Nanobody mutations against molybdopterin-guanine dinucleotide biosynthesis protein A

A phenylalanine on a beta strand, with a proline from a nearby loop, formed the hydrophobic centre of the site on this Chloroflexales protein. The binder was a nanobody, numbered here sequentially along its chain, as is the target. All structures and binding changes came from computation, and none was measured experimentally.

Target sequence: MFARVQSVEPSDGQRVRVVFTTGEEREIDLSPYIATGPIFALVRTDPAFFRTVFVDGGTVAWPNGADIDPDVLYHGRTPPWAEATLYTEESRSR

Starting nanobody: QVQLVETGGGLVQAGGSLRLSCAASGSTSSIYFMGWFRQAPGKEREFVATIYWSDGTPYYADSVKGRFTISRDNGKNMVYLQMHSLKPEDTAIYYCAAGVRGSRGSPGSKRYWGQGTQVTVSS

Predicted structure:
């Protein structure tokens, strides 16, 4: 399934609210996806720059050329370089 | 649609200066940022500088900080890149880029690119 992002808006911290072309709306914590890599340095270290996020032809992107594959966001996949941090269902009582 | 036209490229000696200009035309009312990327022969296109349209805040690649200044003219949808202390490694085709933000429920936003202008810095 190809998922593309229709809209993205920054929310608290390093989270965004995404509407996919499927019509689904989700709030997603982007911190695992921006944690490493030189191109994401501004994104993760400058809160004002993080908030410049926009949709670039169906991708979640920033003005400096950083982007995140929408299919990764839609399926909730952990990027290979962020694999060590996993979220358990038992901690989601809220 | 947005069209971008770069001017101001050329040949300059190391230590010299150039000023690049980029004019945006077409459907420009939703421009969200404008900026510059560059591509040297055999290399990937890399970020140089961007300016956020609402408040004029500039952002720079580490390799150009202190040497390059991005600025804008809101009334004319123009962005400028003032380059000082140029080095041979700054030799590249410089591309203007503009981001356009679509509204919720409308055609999505995207980034537009100019055709590029050559900057050559000789030693």
């Amino acid at each position: 399934m190809f998922a593309r992002v229709q809209s993205v808006e920054p929310s608290d911290g390093q989270r965004v609210r995404v509407v996919f072309t499927t019509g689904e709306e989700r709030e997603i914590d982007l911190s695992p996806y921006i944690a490493t890599g030189p191109i994401f340095a501004l994104v993760r270290t400058d809160p004002a720059f993080f908030r410049t996020v926009f949709v670039d032809g169906g991708t979640v992107a920033w003005p400096n050329g950083a982007d995140i594959d929408p299919d990764v966001l839609y399926h909730g996949r952990t990027p290979p370089w962020a694999e060590a941090t996993l979220y358990t269902e038992e901690s989601r009582s809220r | 649609q947005v069209q971008l036209v770069e001017t101001g490229g050329g040949l300059v000696q190391a230590g010299g200066s150039l000023r690049l200009s980029c004019a945006a035309s077409g459907s420009t009312s939703s421009i969200y940022f404008m900026g510059w990327f560059r591509q040297a022969p055999g290399k990937e296109r890399e970020f140089v500088a961007t300016i956020y349209w609402s408040d004029g805040t500039p952002y720079y690649a580490d390799s150009v900080k202190g040497r390059f200044t991005i600025s804008r003219d809101n009334g004319k949808n123009m962005v400028y890149l003032q380059m000082h202390s140029l080095k041979p490694e700054d030799t590249a085709i410089y591309y203007c880029a503009a981001g356009v933000r679509g509204s919720r429920g409308s055609p999505g936003s995207k980034r537009y690119w100019g055709q590029g202008t050559q900057v050559t810095v000789s030693s």

At the start, the nanobody's F33 covered that pair, target F54 and P63. Its CDR2 reached the helical residues L42, F49 and T52, framework F37 and F47 met the target loop at N64, and CDR3 ran along V55 to G57. Each round mutated the best design so far, called the template.

In round 1, Y32N in CDR1 and Y52L in CDR2 were together predicted to boost binding. Y32 had hydrogen-bonded to the backbone of target T52 and V53 and leaned on T52 and F54, whereas N32 only grazed T52. L52 kept its predecessor's contact with target T52, and binder Y59 gained one with D46. The contacts did not explain the gain. Both mutations entered the template.

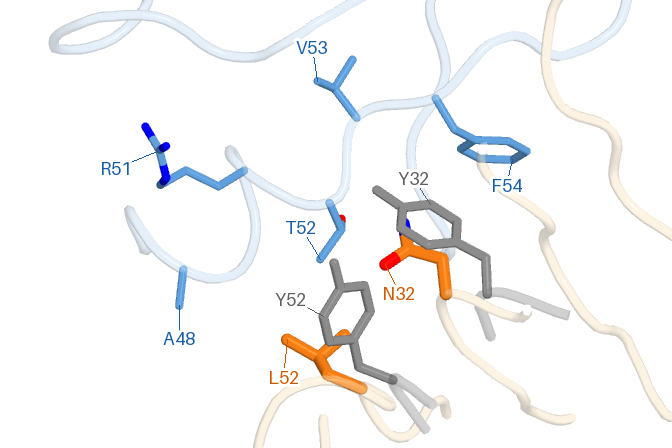
Y32N and Y52L near target T52, V53 and F54, with old side chains gray, new ones orange and target residues blue. Only one of the repeated predictions is pictured each time, with dashes for its possible hydrogen bonds; a bond that most other predictions lack is treated as absent in the text.

Round 2 paired G108Y with R111H in CDR3, and computed binding fell sharply. No reliable pose emerged. G108 had no steady contact, but R111 had lain against target F54 and P63, formed a salt bridge with D56 and hydrogen-bonded to the W62 and P63 backbone. Either losing that reach or adding bulk at 108 could have been responsible.

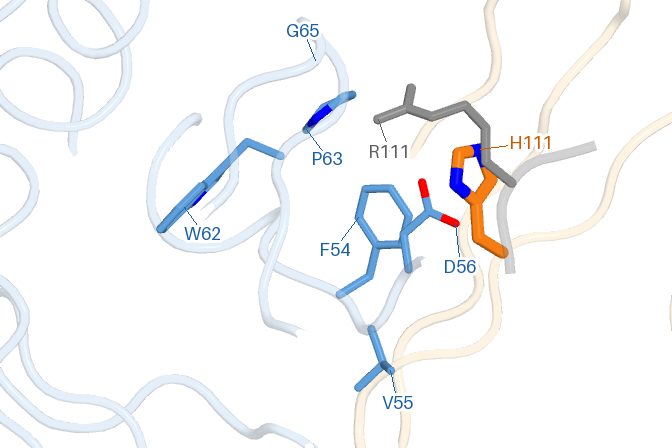
R111H beside target F54, D56, W62 and P63.

F33Y and L52I, in round 3, were predicted to be strongly deleterious. The model could not place the nanobody with confidence. Tyrosine added a hydroxyl to the ring that had covered target F54 and P63, while isoleucine moved a branch point beside target T52. This round alone could not separate the two.

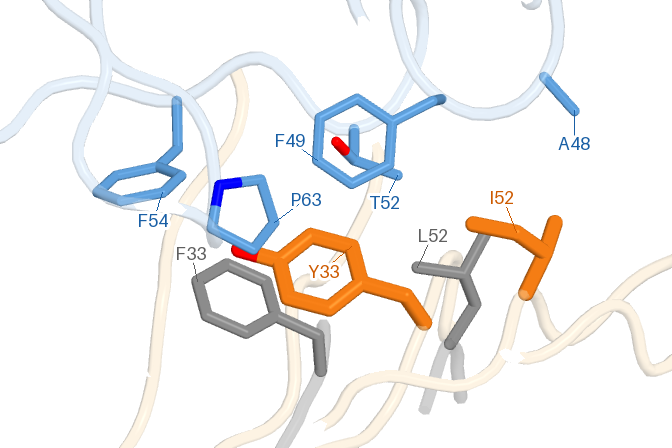
F33Y and L52I near target T52, F54 and P63.

Round 4 tried F33I with R101W, which was predicted to diminish binding greatly. The pose was again uncertain. The pair removed both the flat ring on target F54 and P63 and the CDR3 arginine that had hydrogen-bonded to the backbone of target R51.

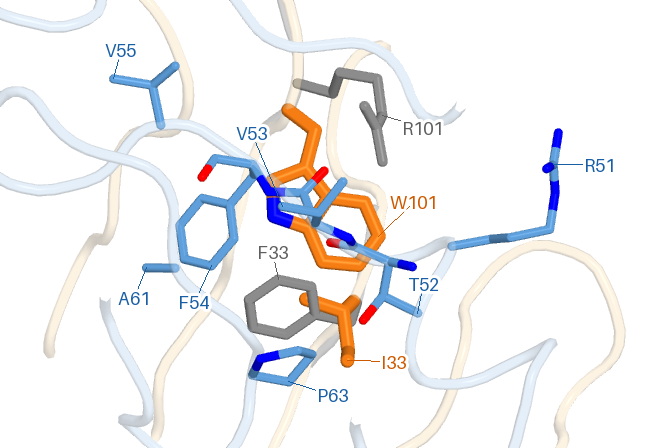
R101W and F33I near target R51, F54 and P63, with the variant laid onto the earlier pose.

With L52I alone in round 5, computed binding went up. Isoleucine rested on target T52 as leucine had, so any advantage presumably lay in finer shape matching. The result also pointed to F33Y as the likely problem in round 3. I52 joined the template.

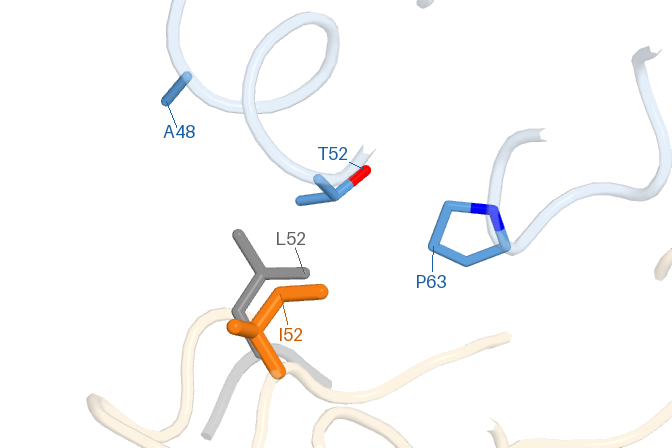
L52I beside target A48, T52 and P63.

Round 6 combined F33P and S109T, and predicted binding dropped steeply. No dependable pose was found. Proline took away the aromatic cover of target F54 and P63 and restricted the backbone. Threonine added a methyl where S109 had touched target V55 and hydrogen-bonded to its backbone.

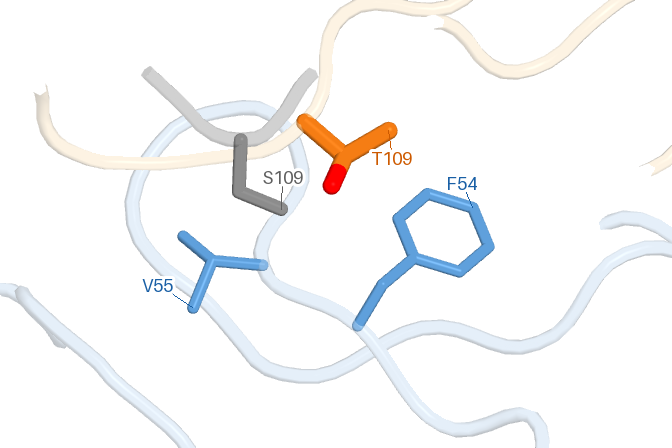
S109T beside target F54 and V55.

In round 7, Y59E, S109R and R111W were predicted to be highly deleterious. The complex had no trustworthy arrangement. Glutamate put a negative charge where Y59 had lain on target L42, F49 and the acidic D46. The other mutations enlarged the residue beside target V55 and removed the salt bridge to D56, leaving several plausible causes.

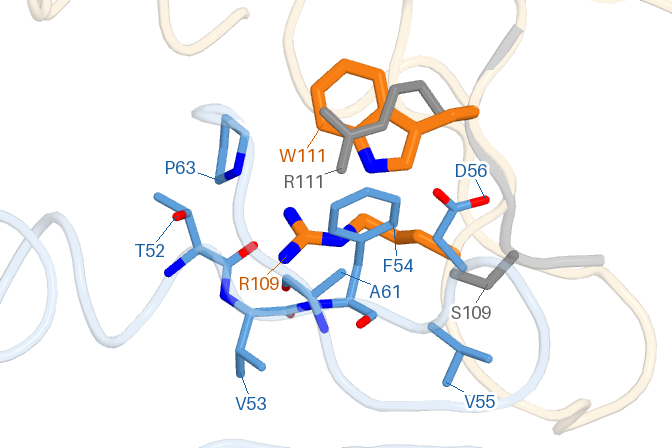
R111W and S109R near target F54, V55 and D56, with the variant laid onto the earlier pose.

F33W and R104I followed in round 8, and computed binding went down. W33 still covered target F54 and P63, and also touched T52 and hydrogen-bonded to its backbone. I104 made no steady contact, whereas R104 had paired with target E25 while sitting near the like-charged R17. The pose shifted: binder F37 moved from N64 and G65 to P63, and I52 left target T52. Despite new hydrogen bonds from binder N32 and G102, the larger ring may have unseated the nanobody.

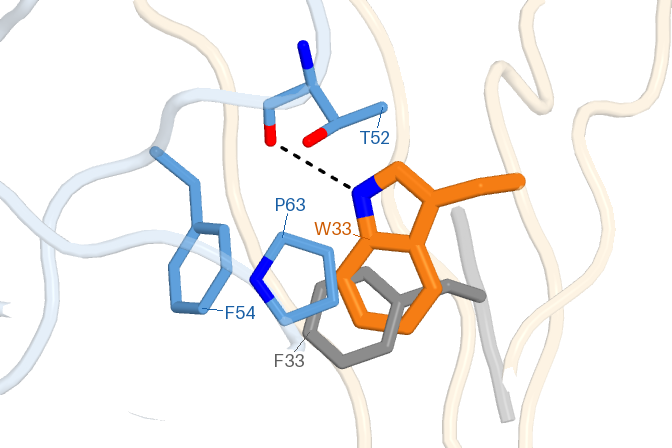
F33W against target T52, F54 and P63.

Round 9 introduced S109G and K110R, a pair predicted to be beneficial. G109 exchanged serine's contacts with target V55 for a backbone-to-backbone hydrogen bond with G57. R110 kept lysine's backbone bond to V55. Glycine's flexibility may have helped CDR3 lie along the target strand, though neither mutation was tested alone. Both were carried forward.

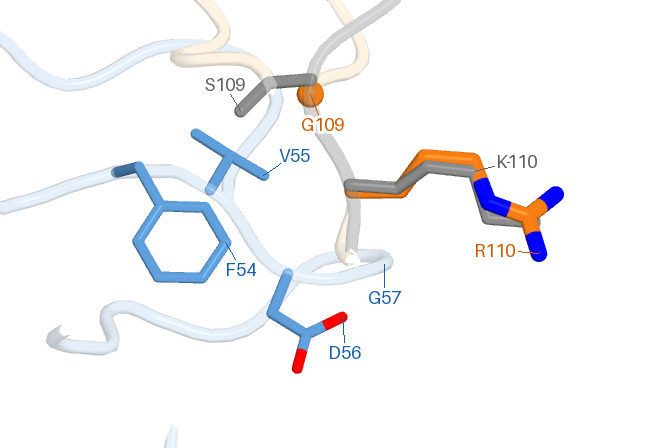
K110R and S109G along target F54, V55, D56 and G57.

N32L, R104S and S106D, in round 10, were predicted to boost binding. L32 settled against target F54, where N32 had made no steady contact, a natural match of aliphatic chain and aromatic ring. S104 gave up arginine's bonds to target E9 and E25 but also its proximity to R17. Position 106 had no lasting contact before or after, and binder R101 lost a hydrogen bond to V53. All three entered the template, with the credit undivided.

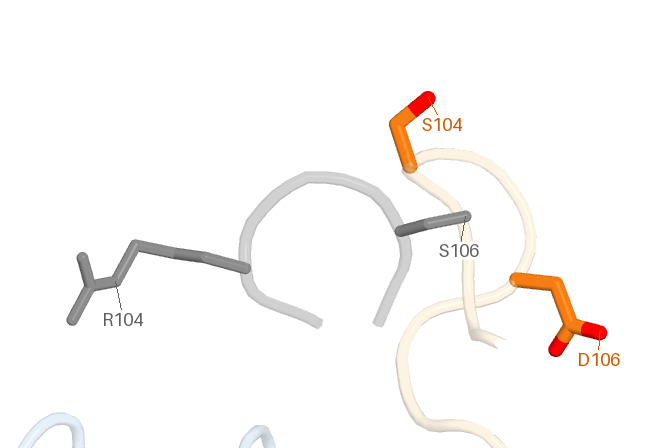
R104S and S106D, with the old binder laid onto the new pose and no target residue close enough to draw.

Round 11 tested G108M with R110H, and the pair was predicted to be neutral. M108 lay against target G57 and G58, where glycine had only brushed Q6. H110 preserved the backbone bond to V55, suggesting that this bond did not require arginine. The template was unchanged.

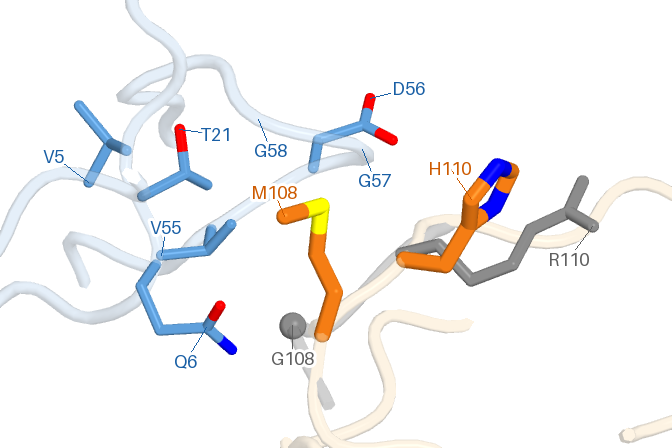
G108M and R110H near target V55, G57 and G58.

After G108N and G109N in round 12, computed binding went down markedly. N108 scarcely reached target G57, and N109 lost the backbone bond that glycine had made to it. A side chain at 109 may have hindered that close approach.

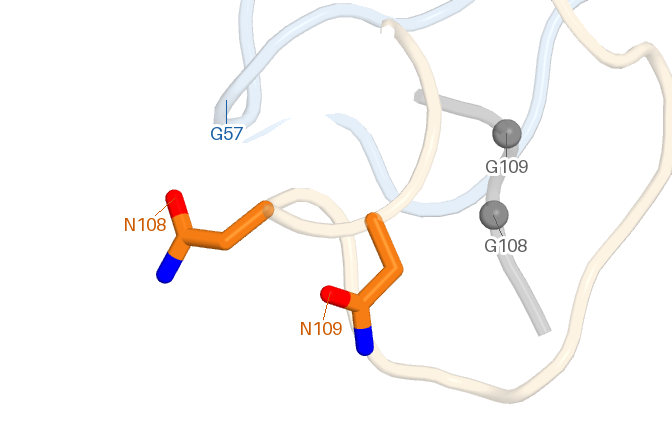
G109N and G108N near target G57, with the old binder laid onto the new pose.

Round 13 brought G108S and R110Y, which were predicted to diminish binding severely. No pose could be trusted. Serine replaced a glycine with almost no target contact, and tyrosine put a large ring on the residue whose backbone had bonded to target V55.

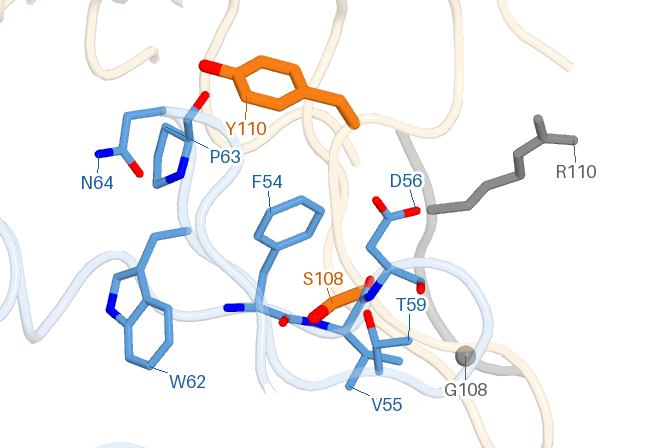
R110Y and G108S near target F54, V55, D56 and P63, with the variant laid onto the earlier pose.

Y59H with G109R, in round 14, lowered computed binding by a wide margin. H59 retained tyrosine's contacts with target L42 and F49. R109, however, lost the bond to G57, while binder R110 lost its bond to V55 and F37 left G65. This again suggested that a long side chain at 109 disturbed the backbone pairing, although H59 could have contributed.

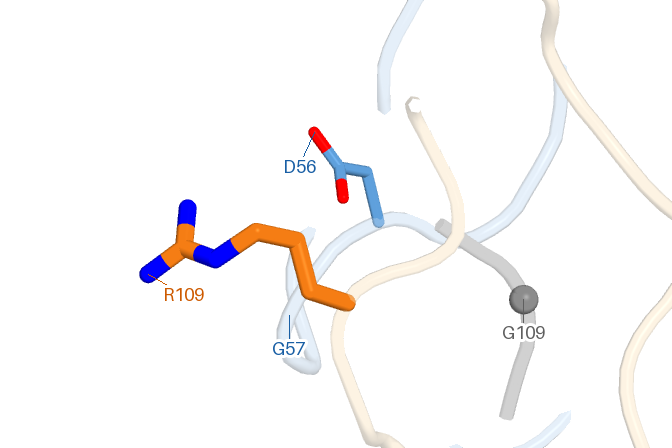
G109R near target D56 and G57, with the old binder laid onto the new pose.

In round 15, R111F left predicted binding about the same. Phenylalanine gave up the salt bridge to target D56 and the hydrogen bonds to W62 and P63. It kept the backbone bond to D56 and nestled against F54, D56 and P63, so nonpolar contact apparently compensated. The template retained R111.

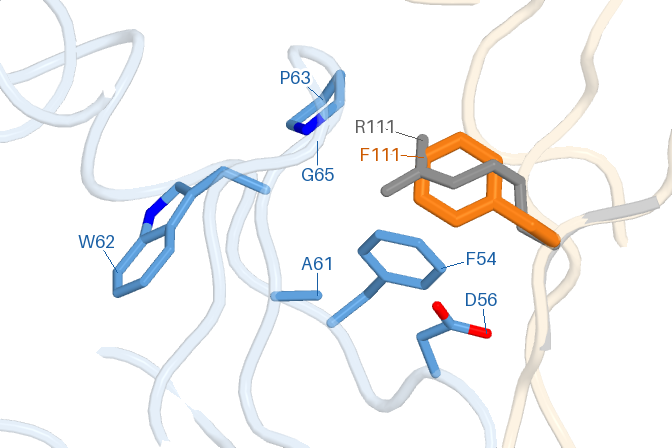
R111F among target F54, D56, W62 and P63.

R110Y by itself, in round 16, was predicted to be strongly deleterious. In place of the backbone bond to target V55, Y110 lay on F54 and P63 and hydrogen-bonded to the P63 backbone. The pose moved, separating binder R111 from F54, G109 from G57 and F37 from G65. Tyrosine seemed to compete for the hydrophobic centre, which could also account for round 13.

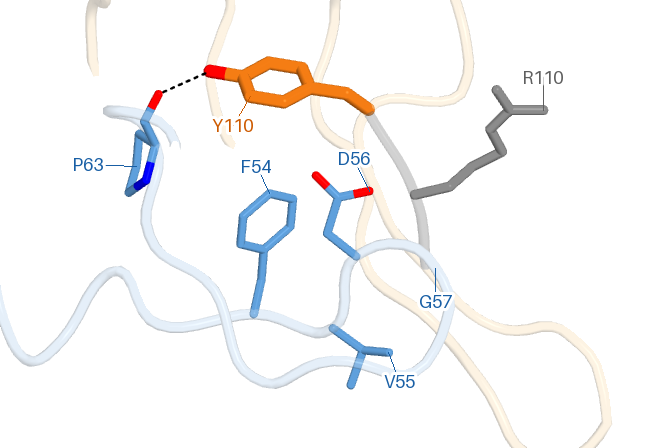
R110Y near target F54, V55 and P63.

Round 17 made R111E, and computed binding fell steeply. E111 kept the contact with target F54 and the backbone bond to D56, but lost the bonds to W62 and P63 and placed a negative charge beside D56. Since uncharged phenylalanine had been tolerated, repulsion was a likelier cause than the missing salt bridge alone.

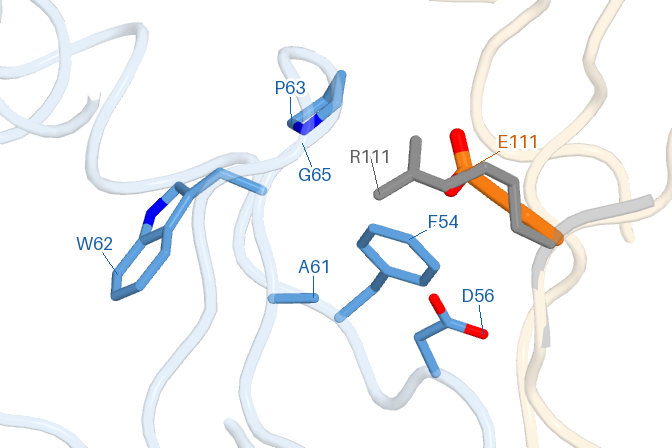
R111E beside target F54, D56 and P63.

In round 18, G99E and G109D were predicted to diminish binding substantially. E99 pressed on target F54, which glycine had hardly reached, and D109 bonded to the V55 backbone instead of G57. Binder F33 and Y59 gained contacts with T52 and D46, but L32 left F54, F37 left G65 and R110 lost its bond to V55. Either acid might have displaced its neighbours.

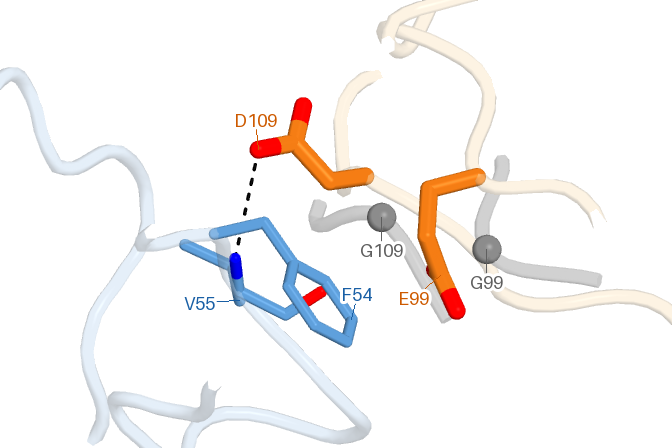
G109D and G99E near target F54 and V55.

The best design was the template from round 10, carrying Y32L, Y52I, R104S, S106D, S109G and K110R. Its modelled interface was confident, and its predicted binding was far better than the starting nanobody's.

Final nanobody: QVQLVETGGGLVQAGGSLRLSCAASGSTSSILFMGWFRQAPGKEREFVATIIWSDGTPYYADSVKGRFTISRDNGKNMVYLQMHSLKPEDTAIYYCAAGVRGSSGDPGGRRYWGQGTQVTVSS

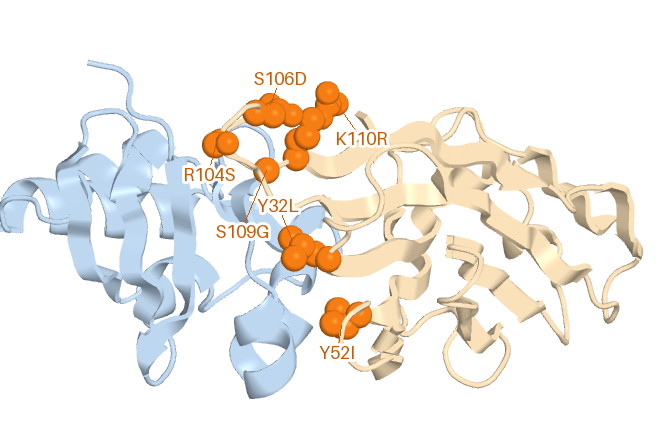
The final complex, with the target pale blue, the binder pale orange and side chains that differ from the start as orange spheres.

The predictions favor nonpolar cover for target F54 and P63, supplied by binder F33 and supported by L32 and T50. Every variant that replaced F33 fared worse, although each carried another mutation. Around this centre, they favor isoleucine at binder 52 against target T52, and the best design kept Y59 on L42 and F49, with framework F37 and F47 at the N64 loop.

Along target V55 to G57, the predictions favor backbone pairing with CDR3: glycine at binder 109, arginine or possibly histidine at 110, and arginine or phenylalanine at 111. They disfavor tyrosine at 110, an acid at 111 beside target D56 and, less certainly, larger residues at 109. Added contacts brought no predicted benefit when they came at the expense of that pairing.